# Nanobody variants against a bacterial inorganic pyrophosphatase domain-containing protein

The target, an inorganic pyrophosphatase domain-containing protein from bacteria: MNDYNEEFWDALDELVKTSEIVVDRPKGSIHPRFPDFIYRLDYGYLRGTSSMDGAGIDVWVGSGKKTVDAIMCIVDLMKRDSEIKILIGCTEEEKMEVYKTHNETQYMKGVLIRR

The starting nanobody, numbered sequentially along the chain: QVQLVESGGGLVQPGGSLRLSCVASGFSVSSGPNINVGWFRQAPGKEREGLSRISGSSSGTTSYSDSVKGRFTISRDNAKNTVYLQMNSLKPEDTAVYYCARVIINPFSGTLVYYWGQGTQVTVSS

This is the structural model for those sequences.
């Protein structure tokens, strides 16, 4: 018996499959304005999808097989929004790095939801 | 509760030196790259001006405004949870209330949020 959570993951699979993954912040790169912030994984977006800024839905891309592994559900108190970021090919260690990145301050909190 | 308490201000002659201290509580001055401590000043009738900032990262990267570069030095003592501003070659133009602040960085939106200390007066006068 499939539960409704599996249909959600299937929909994310379809979204990612039909979109181009664009990595515009490679692993190890330094943030252009905040030089102590280093991207621990490849970070980018899905071209052809929409977010509030028009840049597409954000993704973190890990070192593993390029499958949809998890999401981060994020509340951003500075932007006053919430959003989902998709984790693709992330090992457990990489998932925890993403989790820490989105929970460092009181102004951004996230929940890691594993597939 | 977050608090920042400045000390070390006072009256000093031109060419003199002062060391300001900012004792932090409710957060760690070395907690990570998105939590920084900065020094600012505000002279009467002027807008608040950023002077220097030290990152909460392990590397403790620093930056300085052009108006103080070479004369002022920011530093951090993690064990005391304290940030310092060493001010050398002081000029009458440096007369202001000096504030430290916790500066929270959102690297995904590029925005900053400040939590201010109470300020300490520095007067440079002959």
């Amino acid at each position: 018996m499939n539960d409704y959570n599996e249909e959600f993951w299937d929909a994310l699979d379809e979204l990612v499959k039909t979109s181009e993954i664009v990595v515009d912040r490679p692993k190890g790169s330094i943030h252009p304005r905040f030089p102590d912030f280093i991207y621990r994984l490849d970070y980018g977006y899905l071209r052809g999808t929409s977010s509030m800024d028009g840049a597409g839905i954000d993704v973190w891309v890990g070192s593993g097989k390029k499958t949809v592994d998890a999401i981060m559900c994020i509340v951003d108190l500075m932007k006053r929004d919430s959003e989902i970021k998709i984790l693709i090919g992330c090992t457990e260690e990489e998932k925890m790095e993403v989790y820490k990145t989105h929970n460092e301050t009181q102004y951004m909190k996230g929940v890691l939801i594993r597939r | 509760q977050v608090q920042l308490v400045e000390s070390g201000g006072g009256l000093v002659q031109p060419g003199g030196s002062l060391r300001l201290s900012c004792v932090a509580s409710g957060f760690s001055v070395s907690s990570g790259p998105n939590i920084n401590v900065g020094w600012f000043r505000q002279a009467p009738g002027k807008e608040r001006e950023g002077l220097s900032r030290i990152s909460g990262s392990s590397s403790g990267t620093t930056s300085y405004s052009d108006s103080v570069k070479g004369r002022f030095t920011i530093s951090r003592d993690n064990a005391k949870n304290t940030v310092y501003l060493q001010m050398n070659s002081l000029k009458p133009e440096d007369t202001a209330v000096y504030y430290c602040a916790r500066v929270i960085i959102n690297p995904f939106s590029g925005t900053l949020v400040y939590y201010w200390g109470q300020g300490t007066q520095v007067t440079v006068s002959s």

All the structures and binding effects described here come from computational prediction, not from laboratory measurement.

1. In which direction does mutating the binder's glycine 32 to asparagine shift affinity? Downward, the prediction says. Gly32, in CDR1, only grazes the target's Glu104, and the candidate cannot be placed reliably on the target, so the contacts leave the drop unexplained. The starting design remains the parent sequence.

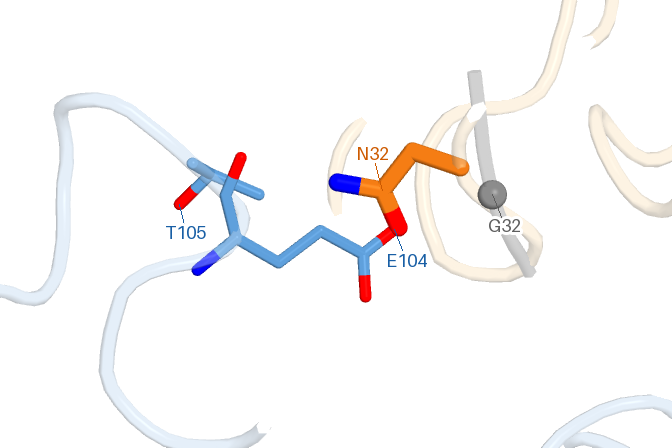
Binder glycine 32 (gray) to asparagine (orange), overlaid on the parent's pose, with target Glu104 and Thr105 in blue. These views use one predicted model apiece and draw its polar contacts as dashes; the text goes by what most predictions agree on, which may be fewer bonds.

2. How does proline 33 to serine alter the interaction between binder and target? The predicted interaction is greatly diminished. Pro33 of CDR1 rests against Asp36 in a target loop, while the serine candidate has no dependable bound structure. Proline's ring may supply both a contact surface and a backbone restraint that serine lacks.

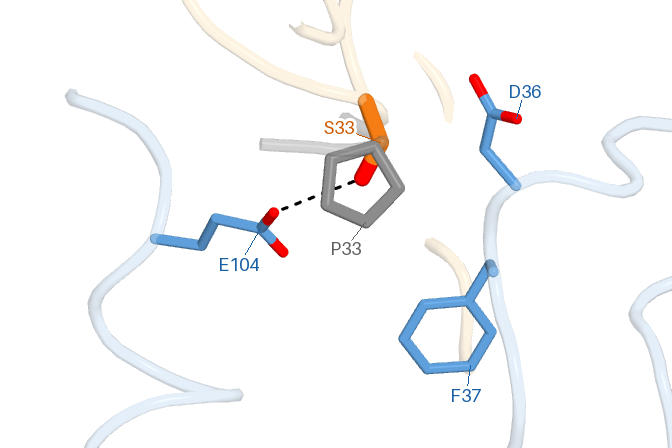
Binder proline 33 to serine, with target Asp36, Phe37 and Glu104.

3. After mutating proline 33 to phenylalanine, how well does this binder bind? Less well than before, by prediction, and its placement is again uncertain. Neither a small polar side chain nor a large aromatic one replaces proline beside the target's Asp36, which suggests that proline's particular shape matters. Pro33 stays.

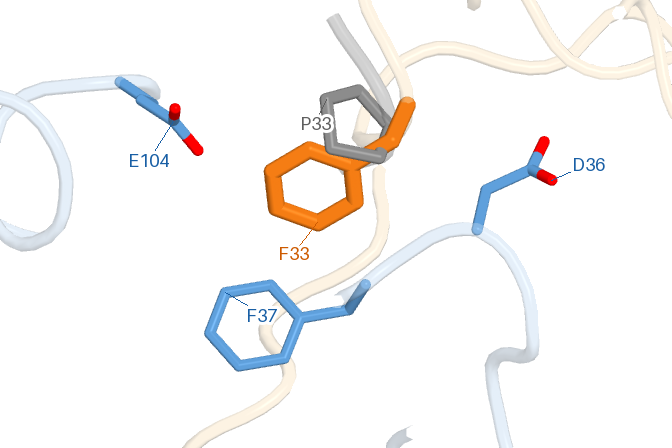
Binder proline 33 to phenylalanine, with target Asp36, Phe37 and Glu104.

4. Does binding get worse or better on changing the binder's isoleucine 104 to glycine? Worse, according to the model. Ile104 in CDR3 lies against the target's Met78, Thr105 and Tyr107. No trustworthy complex emerges for the candidate, but removing the side chain presumably leaves this largely nonpolar patch uncovered.

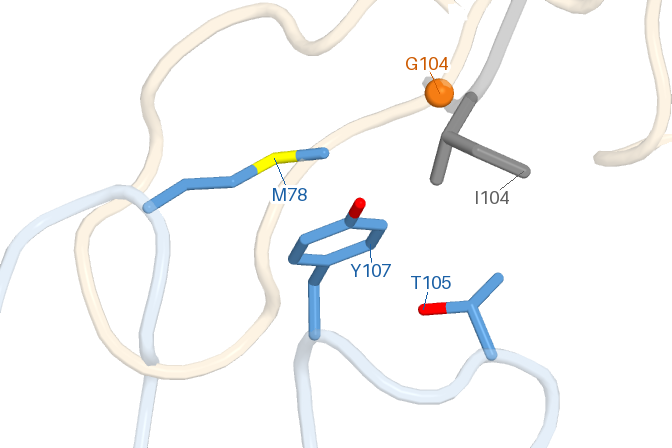
Binder isoleucine 104 to glycine, overlaid on the parent's pose, with target Met78, Thr105 and Tyr107.

5. Does asparagine 106 to isoleucine compromise binding relative to the parent sequence? Yes, it is predicted to. Asn106 in CDR3 hydrogen bonds to Asp76 on a target strand and leans on the target's Met78. The new contacts are uncertain, but isoleucine's side chain cannot make that hydrogen bond, which may contribute to the loss.

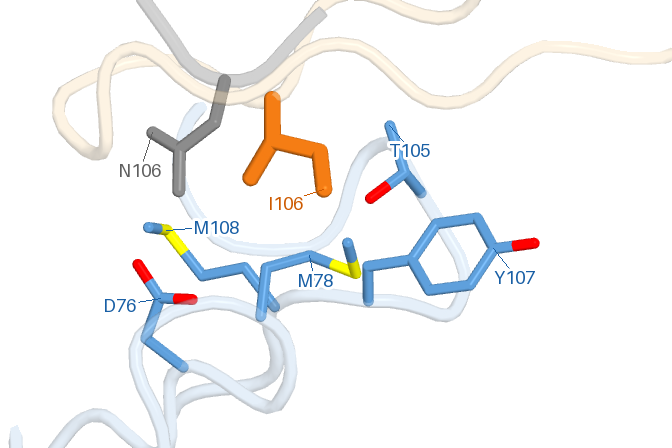
Binder asparagine 106 to isoleucine, with target Asp76, Met78, Thr105, Tyr107 and Met108.

6. Which way does threonine 61 to valine move the binder's affinity? Neither way; computed affinity is about unchanged. Thr61 in CDR2 touches the target's Asp36 and hydrogen bonds to it. Valine, similar in shape but lacking the hydroxyl, keeps only the packing, so this bond seems to add little. The parent sequence retains threonine.

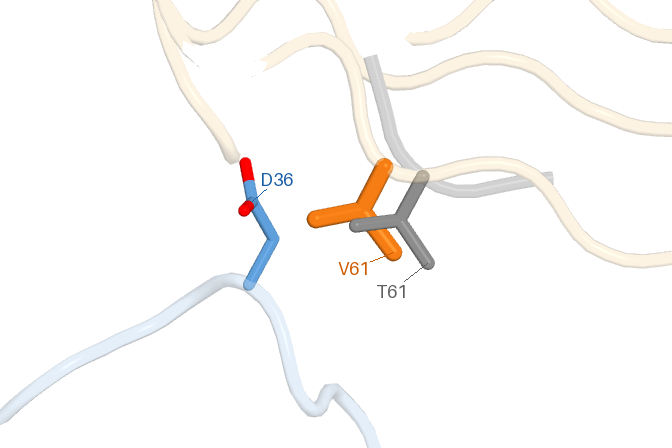
Binder threonine 61 to valine, with target Asp36.

7. What does mutating the binder's asparagine 34 to leucine do to the interaction? The modelled interaction is enhanced. This CDR1 position gives up a side-chain hydrogen bond to the target's Glu104 but keeps its backbone bond and packing there. Leucine also reaches the target's Phe37, which loses contact with the binder's Phe108. A nonpolar side chain plausibly suits that aromatic neighbor better. Leu34 joins the parent sequence.

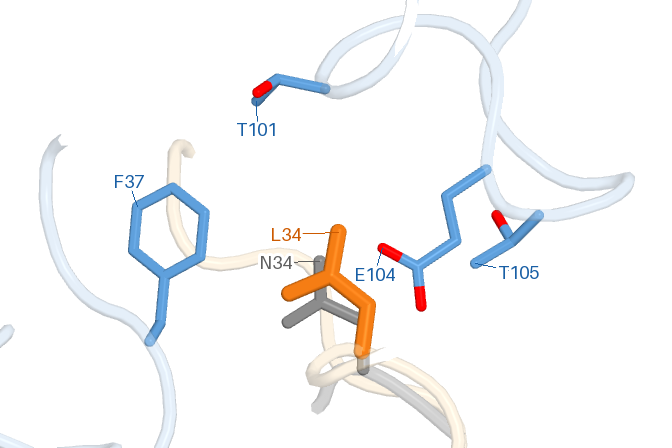
Binder asparagine 34 to leucine, with target Phe37, Thr101, Glu104 and Thr105.

8. How well does the binder bind after changing glycine 32 to leucine? Far less well, the model predicts. Leucine settles against the target's Glu104, which glycine only brushed, so lost contacts do not explain the result. A bulky nonpolar group may be poorly suited beside that carboxylate.

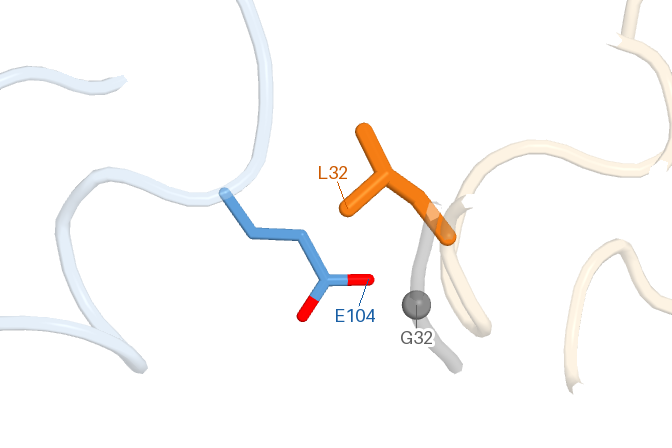
Binder glycine 32 to leucine, with target Glu104.

9. Is binding better or worse when the binder's mutation is glycine 32 to aspartate? It is expected to be much worse. Glycine's faint contact with the target's Glu104 gives way to a complex too uncertain to interpret. Repulsion between two negative side chains is a reasonable guess.

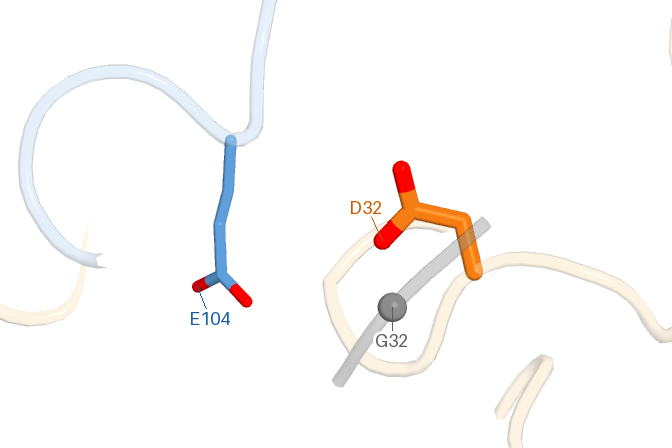
Binder glycine 32 to aspartate, with target Glu104.

10. Does glycine 110 to glutamine weaken binding compared with the parent sequence? No, predicted binding roughly matches it. This CDR3 position keeps its backbone hydrogen bond to the target's Arg33, and glutamine adds contacts with His31 and Phe34 in the same target loop. The extra contact brings no evident benefit, and Gly110 stays.

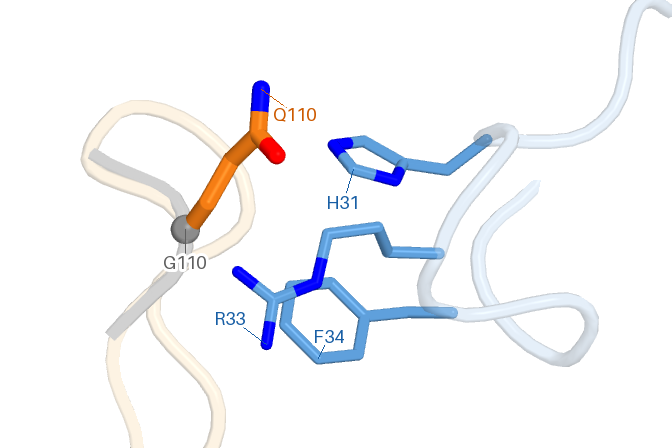
Binder glycine 110 to glutamine, with target His31, Arg33 and Phe34.

11. Where does asparagine 106 to histidine take the binder's affinity? Downward, by prediction. Histidine preserves the contacts with the target's Asp76 and Met78 and adds Met108, while the binder's Arg53 and Thr61 gain contacts elsewhere. However, binder Pro107 loses its backbone bond to target His31, and binder Phe108 and Ser109 part from target Thr101 and Lys79, respectively. The larger ring may displace the neighboring stretch of CDR3.

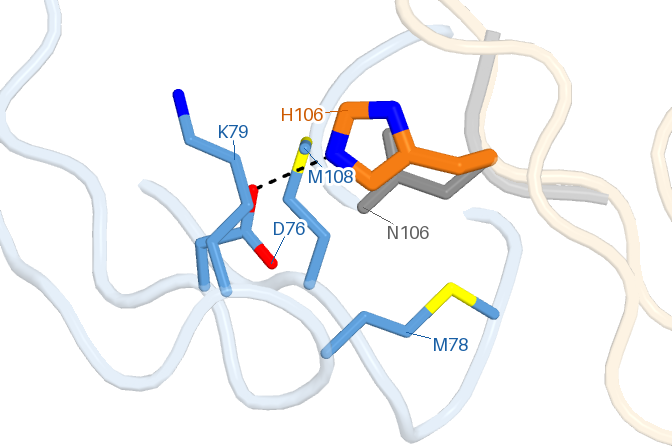
Binder asparagine 106 to histidine, with target Asp76, Met78, Lys79 and Met108.

12. How does changing the binder's tyrosine 114 to aspartate affect the interaction? The computed interaction is stronger. Tyr114 in CDR3 has no consistent target contact, whereas aspartate meets the target's Tyr107 and hydrogen bonds to it. A carboxylate is a good partner for a tyrosine hydroxyl, which may explain the gain. Other contacts shift too: binder Thr111 and Leu112 reach target Phe34 and Met78, respectively, and binder Leu34 replaces Ile35 against target Thr105, giving up Phe37 and its backbone bond to Glu104. Asp114 is carried forward.

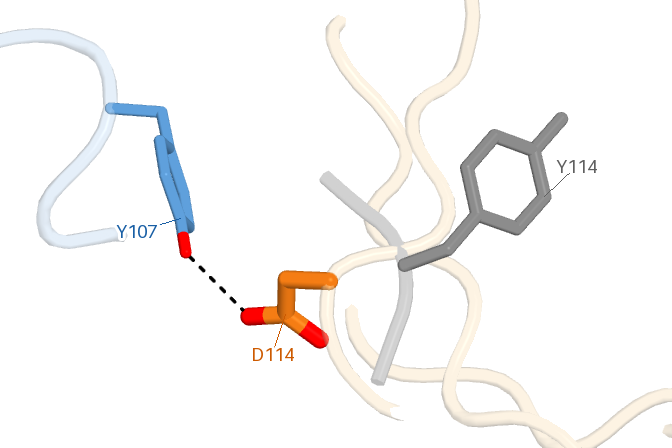
Binder tyrosine 114 to aspartate, with the earlier binder overlaid on the new pose beside target Tyr107.

13. After serine 57 to glycine, how well does the binder hold the target? About as well as before, in the model. Ser57 of CDR2 contacts and hydrogen bonds to the target's Asp36, which glycine scarcely reaches. As with the binder's Thr61, an individual bond to this aspartate appears dispensable. The parent sequence keeps serine.

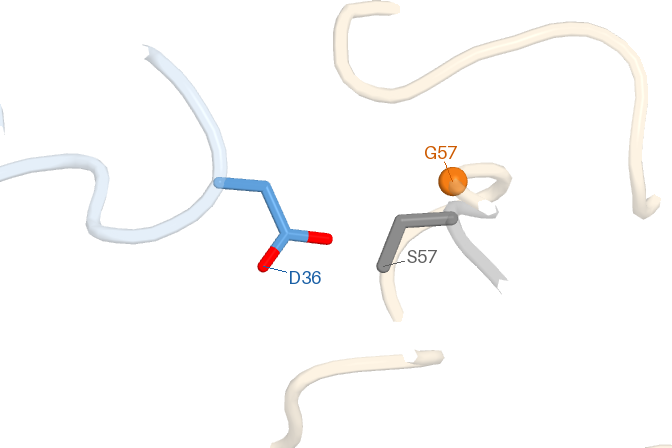
Binder serine 57 to glycine, with target Asp36.

14. Does binding improve or worsen on mutating the binder's asparagine 106 to phenylalanine? It is predicted to worsen sharply, with no reliable placement on the target. Phenylalanine is bulky and lacks a side-chain donor for the target's Asp76, so it may combine the drawbacks of histidine and isoleucine.

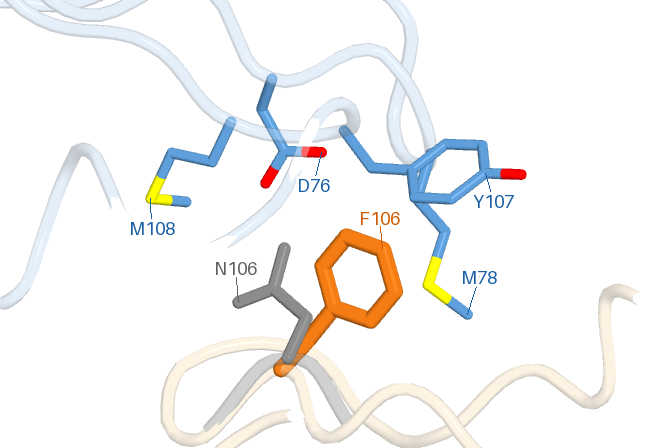
Binder asparagine 106 to phenylalanine, with target Asp76, Met78, Tyr107 and Met108.

15. Does aspartate 114 to glycine compromise binding relative to the parent sequence? Yes, modelled binding suffers. The hydrogen bond and packing with the target's Tyr107 disappear, and the binder's Ser57 and Ser59 lose some contact with target Asp36. Aspartate's advantage therefore seems to involve its own interactions, beyond simply removing tyrosine's bulk.

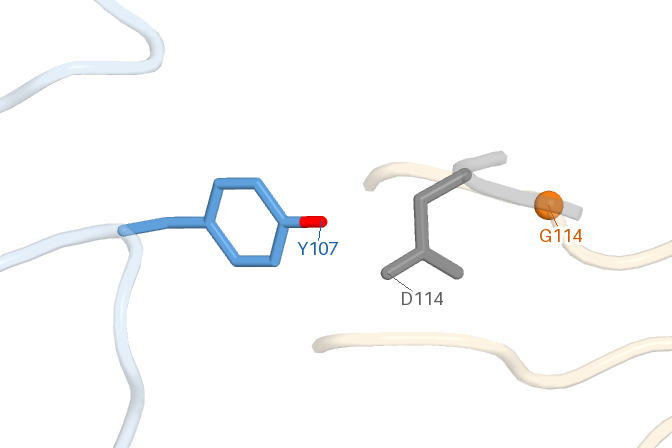
Binder aspartate 114 to glycine, with target Tyr107.

16. In which direction does glycine 32 to asparagine shift the current parent sequence's affinity? Upward, the prediction says. Gly32 has no lasting target contact here, while asparagine hydrogen bonds to the backbone of the target's Glu104. The binder's Ser57 and Ser59 lose their bonds to target Asp36. The same mutation fares worse in the starting design, so Leu34, Asp114 or both may position CDR1 where the small, neutral amide can find its partner. Asn32 is kept.

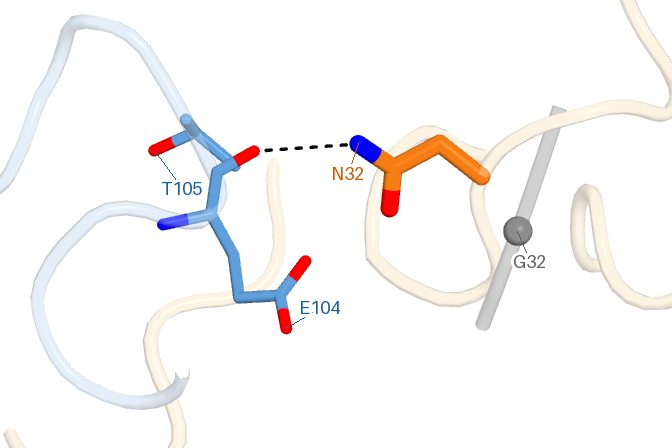
Binder glycine 32 to asparagine, with target Glu104 and Thr105.

The best candidate combines Asn32, Leu34 and Asp114. It has a confidently modelled interface and is predicted to bind far better than the starting design.

Its sequence: QVQLVESGGGLVQPGGSLRLSCVASGFSVSSNPLINVGWFRQAPGKEREGLSRISGSSSGTTSYSDSVKGRFTISRDNAKNTVYLQMNSLKPEDTAVYYCARVIINPFSGTLVDYWGQGTQVTVSS

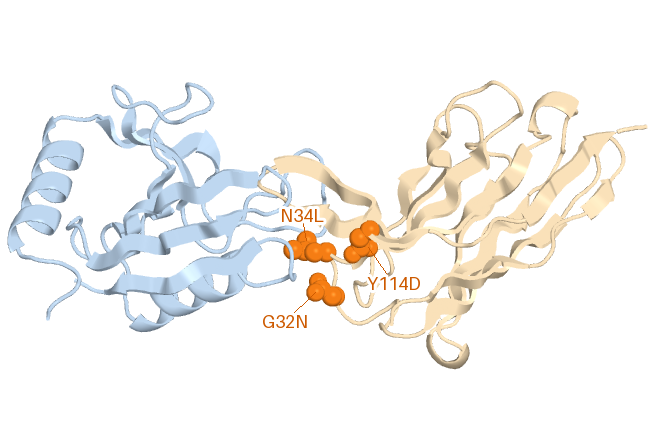
The whole final complex, with the target pale blue, the binder pale orange and the side chains that differ from the start as orange spheres.

Against this target, the predictions favor a largely nonpolar CDR3 with well-placed polar groups. The binder's Ile104 covers target Met78, Thr105 and Tyr107, its compact Asn106 bonds to target Asp76, and its Asp114 bonds to target Tyr107. The binder's Phe108 sits among target Phe37, Tyr43, Trp60, Thr101, His102 and Met108 and looks central, although no candidate tests it.

In CDR1, the predictions favor proline at 33 against target Asp36, leucine at 34 against target Glu104 and Thr105 and, with Leu34 and Asp114 present, asparagine at 32. Individual CDR2 hydrogen bonds to target Asp36 seem to matter little, as does added contact from binder position 110. The binder changes they disfavor are leucine or aspartate at 32, serine or phenylalanine at 33, larger or nonpolar side chains at 106, and glycine at 104 or 114.